The target was a Cyanophyceae ABM domain-containing protein.

Target sequence: MWHVNITCDGAAWKRYTAEFKTMAEEYQSELIGSKKMPDGTSIMSYKIEDVSDAEEFQEKCANFPGFTSDLESL

Starting binder sequence: SVEEIAAEVERLAAGVNQGSPEAKEQFLNVIRVQQKYATPEEKRELLPLVQRIREEAIRRGFSEKAVRLLKMLIQVLEANN

A model of the two together, with the target as the first chain:
Amino acid sequence: MWHVNITCDGAAWKRYTAEFKTMAEEYQSELIGSKKMPDGTSIMSYKIEDVSDAEEFQEKCANFPGFTSDLESL
Amino acid sequence: SVEEIAAEVERLAAGVNQGSPEAKEQFLNVIRVQQKYATPEEKRELLPLVQRIREEAIRRGFSEKAVRLLKMLIQVLEANN
């Protein structure tokens, strides 16, 4: 099982949230956490079972300016 | 054997570095197999070999994708699952 941990600044979130959510719906992913930091940074965590889906999800996250992501194996 | 798996990982990382989609899929399958079926002892034996492969890939300037797949495999080998 994998967690995809995503960080983006507030401007990036406002610009890309609808497109990002549409992309996220293409995967069997579950949003398991979200947090907004005092500086406006959004942090989100998605659960994805398959390693190939998790890797592709992370690659697609990198296409959004202002988004960064990390994978964790659990 | 651990040595055979490490040799395969090294070959697949080179293929991913060259942009081979087949090498990427085979690498992901190696990660999946290690995550599902590797014993803790097998993970401990393989881990230093894969760490060395990743260090060398970074030194040789391998693509971000190849280095990232090696990191993902290391995470699986470090996990207790």

All structures and outcomes described here came from computational prediction, and none was measured in an experiment.

The first variant, V2A+E42Q+Q75A+A79S, ranked higher than the starting binder and became the working design. In binder helix 4, Gln75 had hydrogen-bonded to the backbone of target Leu71, whereas the small Ala75 only grazed target Trp2 and Ser73. Ser79, in a binder loop, came within reach of target Ser73, and positions 2 and 42 made no lasting contact. Elsewhere, binder Arg68 gained packing against target Glu55 and Gln58, while binder Lys24 lost its salt bridge to target Glu59. The gain could not be assigned to any one of the four substitutions.

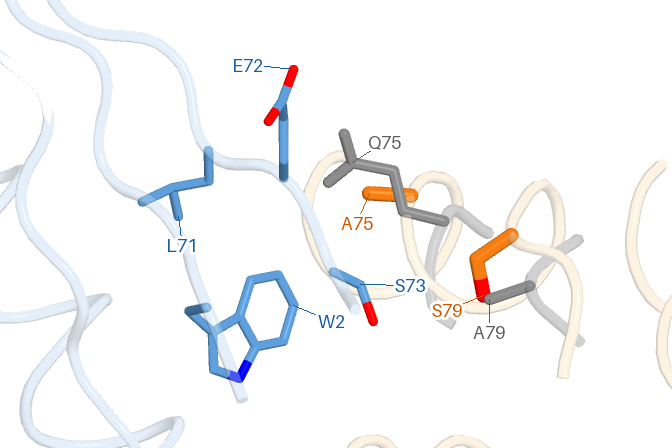
Q75A and A79S beside target Trp2, Leu71, Glu72 and Ser73, with old side chains in gray, new ones in orange and target residues in blue. Each close-up shows one of several predicted models, with close polar atoms joined by dashes; a bond that most other predictions lack is treated as absent in the text.

With I31M+R68Q+M72L, predicted binding was greatly reduced. Binder Ile31 and Met72 had both packed against target Trp2, and binder Arg68 had formed salt bridges with target Glu55 and Glu59. The variant could not be placed reliably on the target, so its new contacts were unknown. Removing a positive charge beside two glutamates, reshaping the hydrophobic contact, or both may have been responsible.

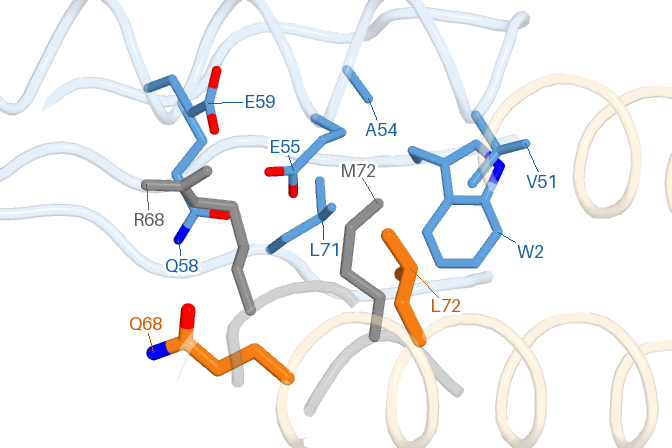
M72L and R68Q with target Trp2, Val51, Ala54, Glu55, Gln58, Glu59 and Leu71.

Q34A+V50A improved predicted binding and was carried forward. Neither binder position, in helices 2 and 3 respectively, touched the target consistently before or after the change. Binder Gln35 gained a hydrogen bond to target Trp2, while binder Lys71 lost a salt bridge to target Asp70. Alanine favors helices and may have steadied the fold, but the contacts offered no direct explanation.

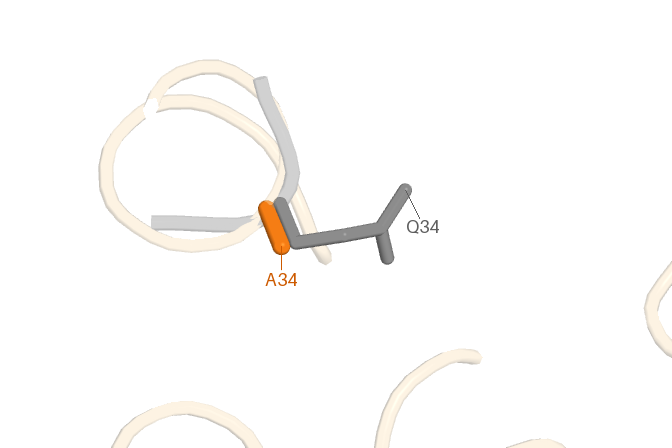
Q34A, with no target residue near enough to be drawn.

The combination Q18R+K65T+L69I was predicted to be advantageous, and it joined the working design. In binder helix 4, Thr65 gave up the salt bridge that lysine had made with target Glu59, while Ile69 packed against target Glu55, which leucine had only brushed. Position 18 stayed out of contact. Binder Arg32 recovered a hydrogen bond to target Ser52, and binder Lys71 paired with target Asp70 again. A better overall fit may have outweighed the lost charge pairing with Glu59, which binder Arg68 also gave up.

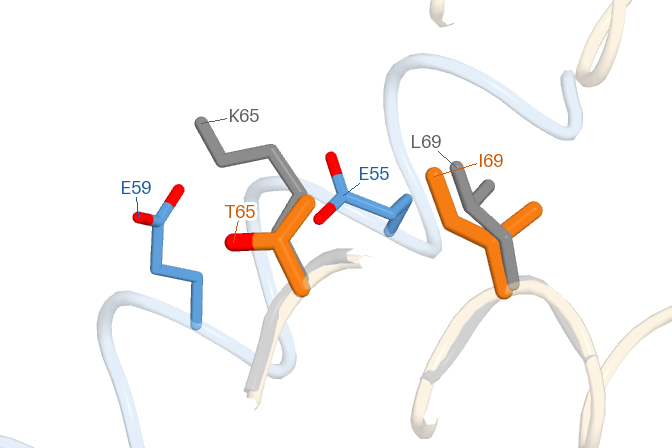
K65T and L69I next to target Glu55 and Glu59.

Q35S ranked lower than the working design. From binder helix 2, Gln35 had hydrogen-bonded to the target's Trp2, Ser73 and Met1 backbone, and had also packed against Trp2. Serine kept only a faint contact with Ser73, and binder Ser79 no longer packed there. Glutamine's length and its amide, which both donates and accepts hydrogen bonds, probably let it link target residues that serine could not span.

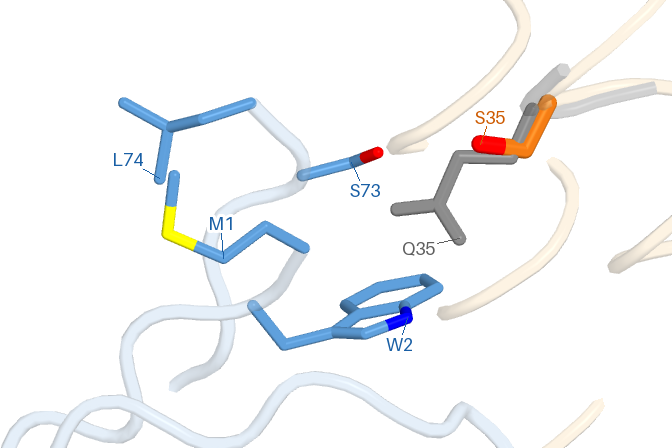
Q35S with target Met1, Trp2, Ser73 and Leu74.

K24A+L28D+M72I+A75N was predicted to be severely damaging, and no dependable model of the complex emerged. The substitutions removed the salt bridge from binder Lys24 to target Glu55 and put an acid in place of binder Leu28, which had rested on target Val51, Ser52 and Glu55. They also replaced the binder's well-packed Met72 and enlarged its Ala75. Repulsion between the new aspartate and Glu55 was one plausible cause among several.

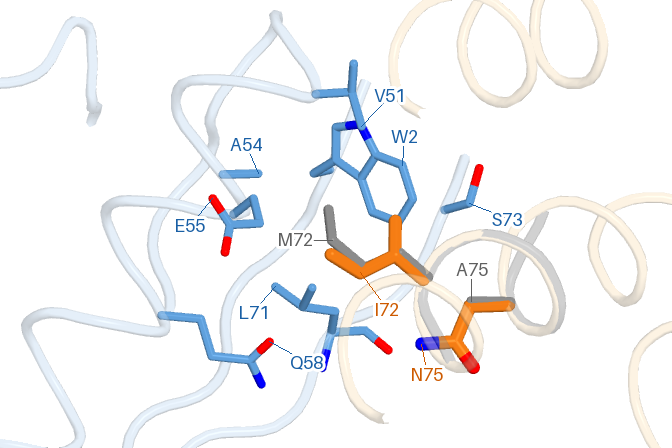
M72I and A75N, overlaid on the earlier design's pose, near target Trp2, Glu55, Leu71 and Ser73.

On its own, K24A sharply reduced predicted binding. Alanine at this site in binder helix 2 had no lasting contact with the target, and the salt bridge to target Glu55 was the only interaction lost. The result suggested that a long, positively charged side chain here was an important partner for the target's acidic helix.

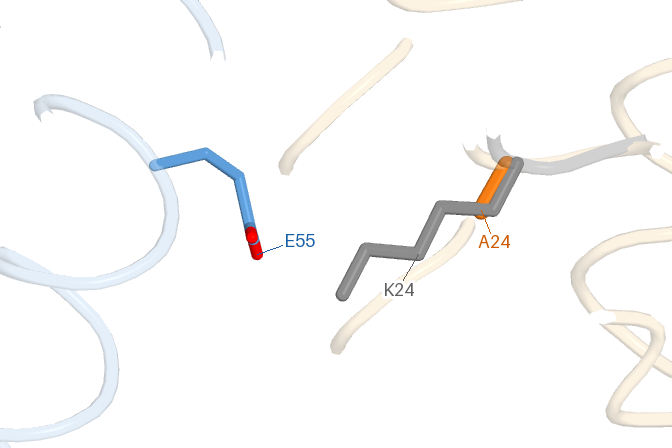
K24A opposite target Glu55.

The variant Q42L+I69L+A75Q+S79A ranked far lower. It returned three binder positions to their starting residues, while position 42 remained out of contact. Gln75 recovered its hydrogen bond to the backbone of target Leu71, but Leu69 loosened against target Glu55 and Ala79 lost touch with target Ser73. The salt bridge from binder Lys71 to target Asp70 also disappeared. Binder Lys24 and Arg68 both gained salt bridges to target Glu59, which evidently did not compensate.

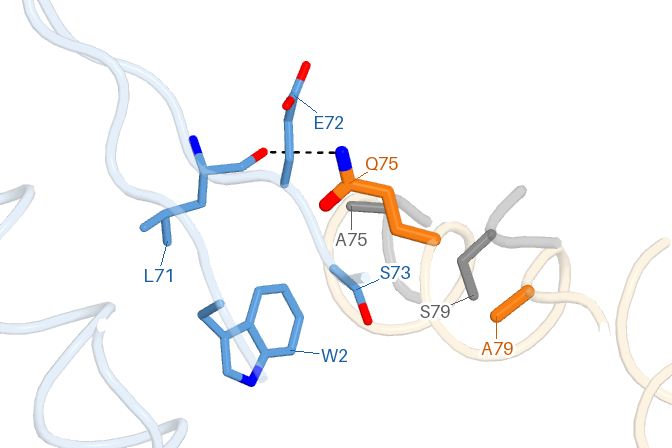
A75Q and S79A alongside target Trp2, Leu71, Glu72 and Ser73.

Predicted binding was also much reduced by R32N+Q35S+R68K. Binder Asn32 still packed against target Val51 but lacked arginine's salt bridge to target Asp50 and hydrogen bond to Ser52. Binder Ser35 retained none of glutamine's contacts. Binder Lys68 kept the salt bridge to target Glu55 and added a hydrogen bond to its backbone, but no longer lay against Gln58 and Glu59. Because the drop exceeded that for Q35S alone, at least one of the arginines probably contributed something its replacement could not.

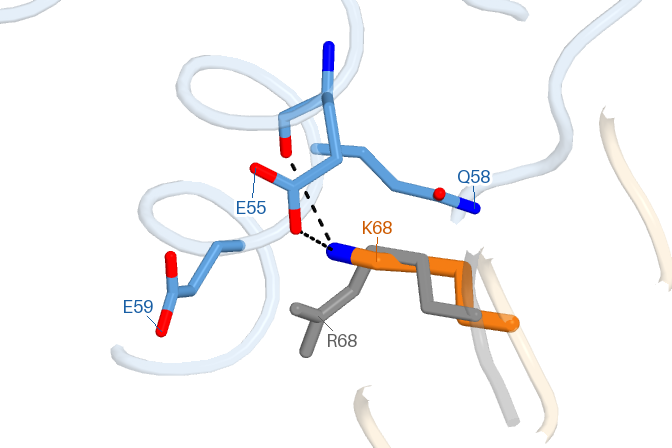
R68K facing target Glu55, Gln58 and Glu59.

I31L+V76W was predicted to be damaging. Binder Leu31 touched target Trp2 and Val51, as isoleucine had, but binder Trp76 lost valine's packing against Trp2 and met only target Ser73. Binder Gln35, although unchanged, lost its hydrogen bonds to target Met1, Trp2 and Ser73. The bulky indole may have crowded this polar network, though its effect was not separated from that of I31L.

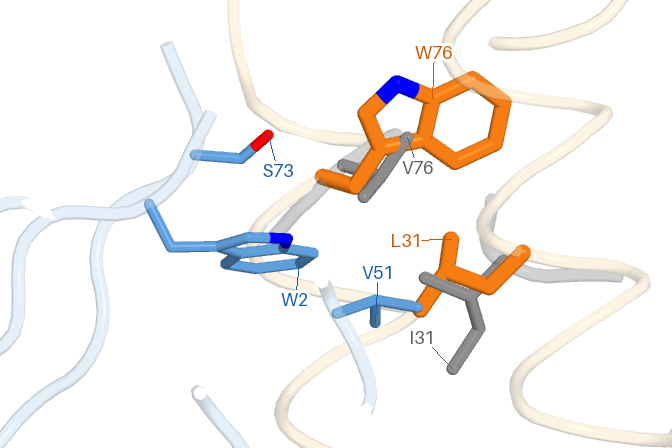
I31L and V76W around target Trp2, Val51 and Ser73.

The pair Q42M+A75Q ranked far below the working design. Binder position 42 again had no stable contact, and Gln75 again bonded to the backbone of target Leu71. Meanwhile, binder Arg68, Met72 and Ser79 lost packing against target Glu55, Ala54 and Ser73, respectively. The longer side chain at position 75 may have altered how helix 4 sat on the target, although an indirect effect of Met42 could not be excluded.

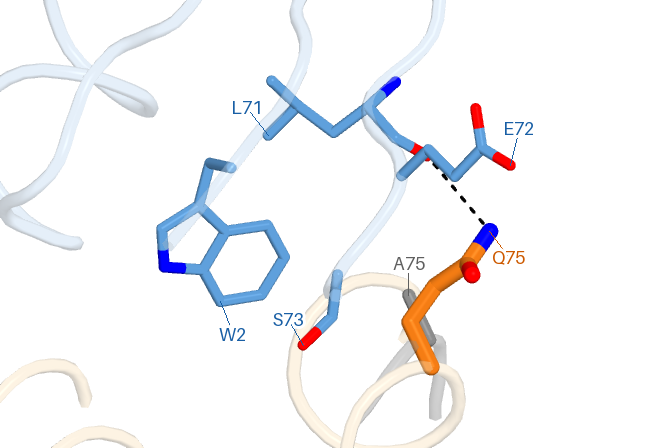
A75Q near target Trp2, Leu71, Glu72 and Ser73.

L77A improved predicted binding and was kept in the working design. Neither leucine nor alanine at this position in binder helix 4 made a persistent target contact, and the only change at the interface was that binder Arg68 stopped packing against target Glu55 while retaining the salt bridge. The contacts did not explain the gain, which may have arisen within the binder's own fold.

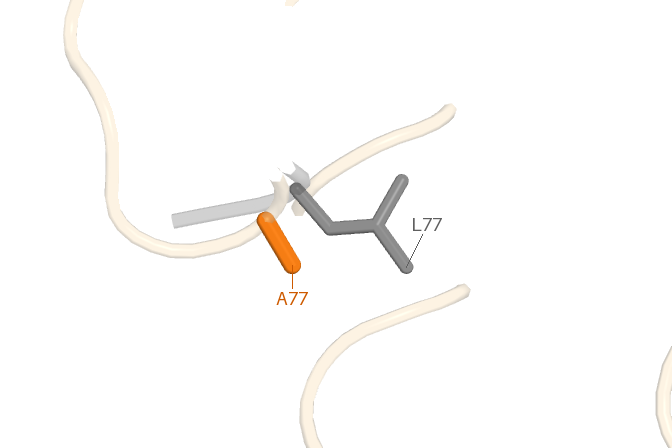
L77A, with no target residue close enough to appear.

For I31A+R68P+A75G+V76S, predicted binding fell steeply, and the binder's position on the target became uncertain. Binder Ile31 and Val76 had supplied hydrophobic surface around target Trp2, which alanine and serine would largely remove. Proline could not replace the salt bridge from binder Arg68 to target Glu55. Both proline and glycine also tend to destabilize helices, so helix 4 itself may have suffered.

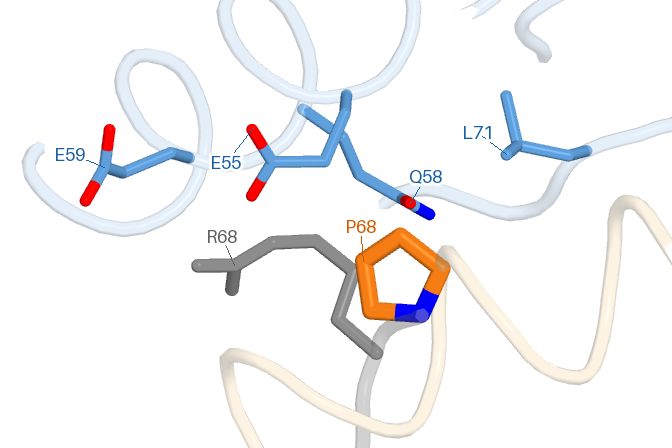
R68P, superimposed on the earlier design's pose, with target Glu55, Gln58, Glu59 and Leu71.

Q42E+I69Y+A75Q+S79K ranked much lower. Binder Tyr69 added a hydrogen bond to target Glu55, Gln75 bonded to the target backbone at Leu71 and Ser73, and Lys79 packed against target Leu74 instead of Ser73. Binder position 42 stayed clear. However, the salt bridges from binder Lys24 to target Glu55 and from binder Lys71 to target Asp70 were lost. Tyrosine may have competed with Lys24 for Glu55, illustrating how a new hydrogen bond can cost a more valuable interaction.

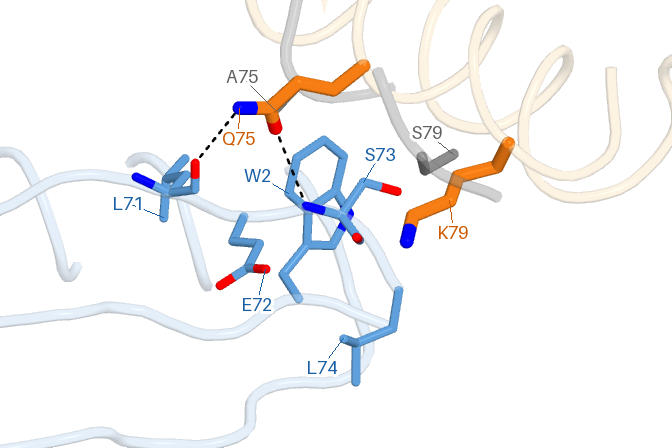
A75Q and S79K with target Trp2, Leu71, Glu72, Ser73 and Leu74.

The substitutions L28Q+Q35D+K71Y were together predicted to be highly damaging. Binder Gln28 kept leucine's contacts with target Val51 and Ser52 but not with Glu55. Of the network made by binder Gln35, aspartate preserved only the hydrogen bond to target Ser73, consistent with its shorter reach and lack of a side-chain donor. Binder Tyr71 merely skimmed target Asp70 and Leu71, where lysine had formed a salt bridge to Asp70. Any of these losses could have contributed.

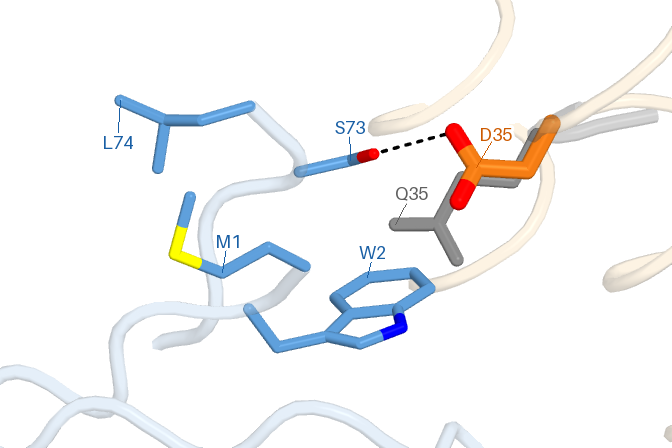
Q35D beside target Met1, Trp2, Ser73 and Leu74.

K24Y+M72R greatly reduced predicted binding and yielded no trustworthy bound structure. Tyrosine removed the binder charge that had paired with target Glu55, a loss already costly in K24A. Arginine introduced a charge where binder Met72 had nestled among target Trp2, Ala54, Glu55 and Leu71. That largely nonpolar site probably suited it poorly, but its separate effect was unknown.

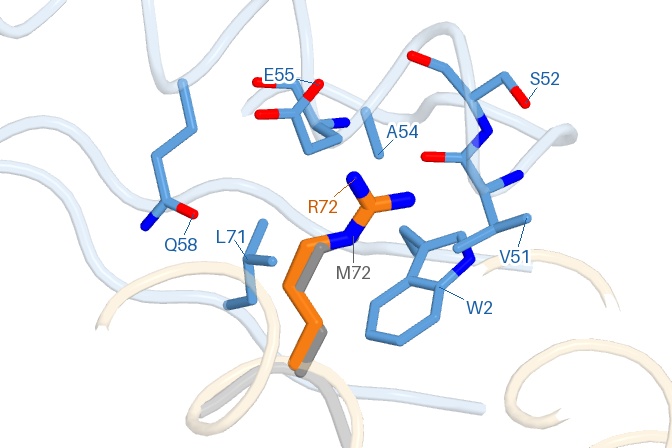
M72R, placed on the earlier design's pose, among target residues including Trp2, Ala54, Glu55 and Leu71.

A variant carrying K24A+S79L ranked far lower. In the binder loop, Leu79 kept serine's contact with target Ser73 and extended it to Leu74, while Ala24 again forfeited the salt bridge to target Glu55. The outcome resembled that of K24A alone, suggesting that extra packing at the edge could not replace this charge pair.

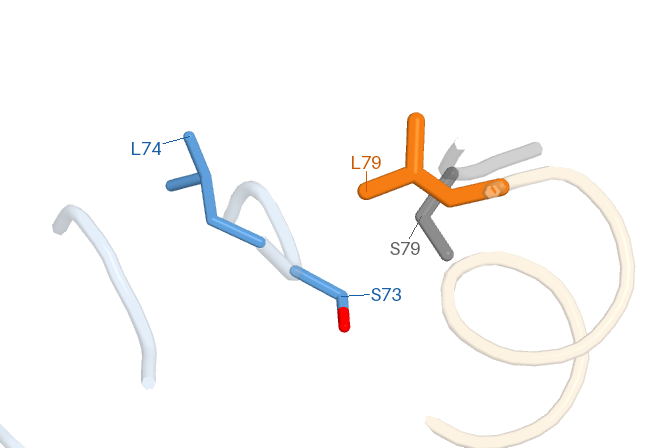
S79L against target Ser73 and Leu74.

Predicted binding was reduced with M72L+V76T. Binder Leu72 still packed against target Trp2, Glu55 and Leu71 but missed Ala54, which the longer, more flexible methionine had reached. Binder Thr76 made only glancing contact with target Trp2 and Ser73, whereas valine had packed against the tryptophan. These conservative changes appeared to loosen the hydrophobic center of the interface, though neither was tested alone.

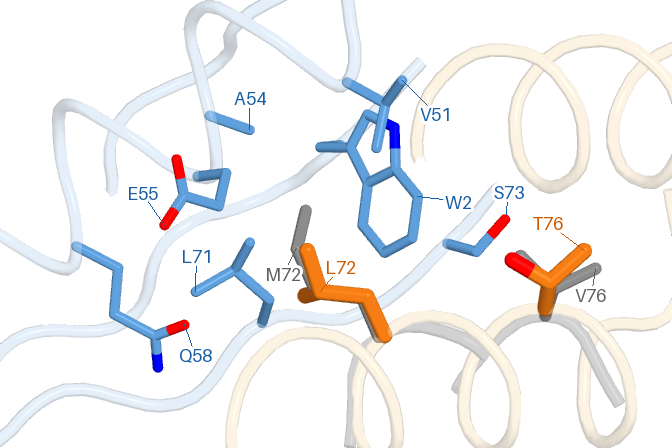
M72L and V76T with nearby target residues, including Trp2, Ala54, Glu55, Leu71 and Ser73.

A75Q by itself ranked lower, so alanine was retained. Binder Gln75 packed against target Leu71 and hydrogen-bonded to the backbone of Ser73, both of which alanine had hardly touched. In exchange, binder Lys71 lost its salt bridge to target Asp70, and binder Met72 lost contact with target Ala54. Every variant that restored Gln75 gained backbone hydrogen bonding yet ranked lower, suggesting that a small residue here let its neighbors fit better.

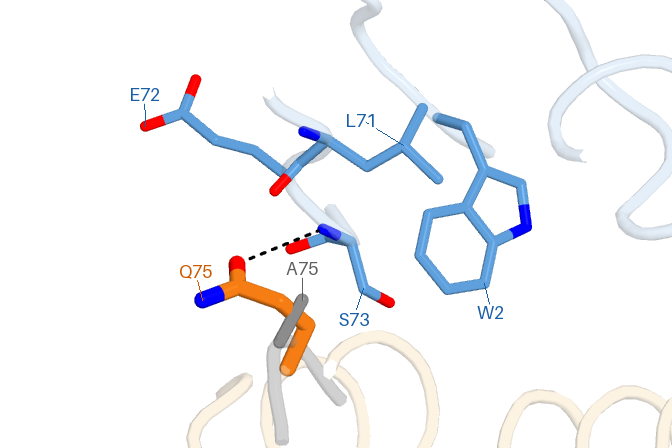
A75Q shown with target Trp2, Leu71, Glu72 and Ser73.

The best design overall was the working design reached with L77A. It carried V2A+Q18R+Q34A+E42Q+V50A+K65T+L69I+Q75A+L77A+A79S, ranked far higher than the starting binder, and had a confidently predicted interface.

Final binder sequence: SAEEIAAEVERLAAGVNRGSPEAKEQFLNVIRVAQKYATPEQKRELLPLAQRIREEAIRRGFSETAVRILKMLIAVAESNN

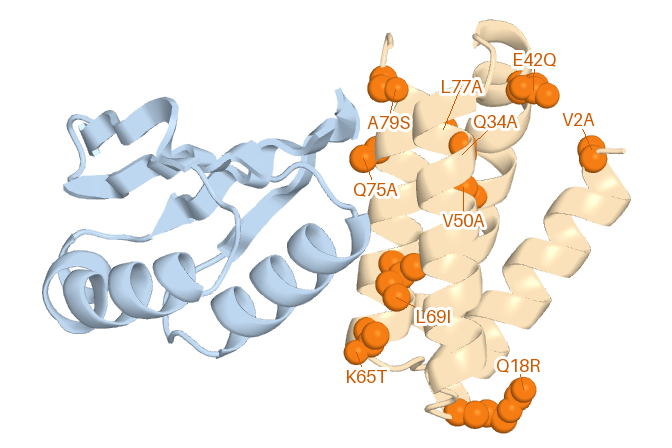
The final complex, with the target in pale blue, the binder in pale orange and side chains that differ from the start as orange spheres.

Against this target, the predictions favored a hydrophobic center supplied by binder helices 2 and 4. Ile31, Met72 and Val76 surrounded target Trp2, while Leu28 and Ile69 lay along the target helix bearing Val51 and Glu55. Around this center, they favored long, positive side chains: binder Lys24 and Arg68 for target Glu55, Arg32 for target Asp50, and Lys71 for target Asp70. Binder Gln35 provided an amide long enough to link target Met1, Trp2 and Ser73, and the small Ala75 and Ser79 sat beside the target strand. Single substitutions supported Lys24, Gln35 and Ala75, as well as Ala77 outside the interface; the other preferences rested on contacts and combined changes.

The predictions disfavored removing the charge at binder position 24, shortening Gln35 and restoring glutamine at position 75. Variants that put charged, polar or oversized residues in the hydrophobic center, or proline and glycine in helix 4, also ranked lower. Added hydrogen bonds, or salt bridges to target Glu59, were no guarantee of better predicted binding when established contacts were lost along the way.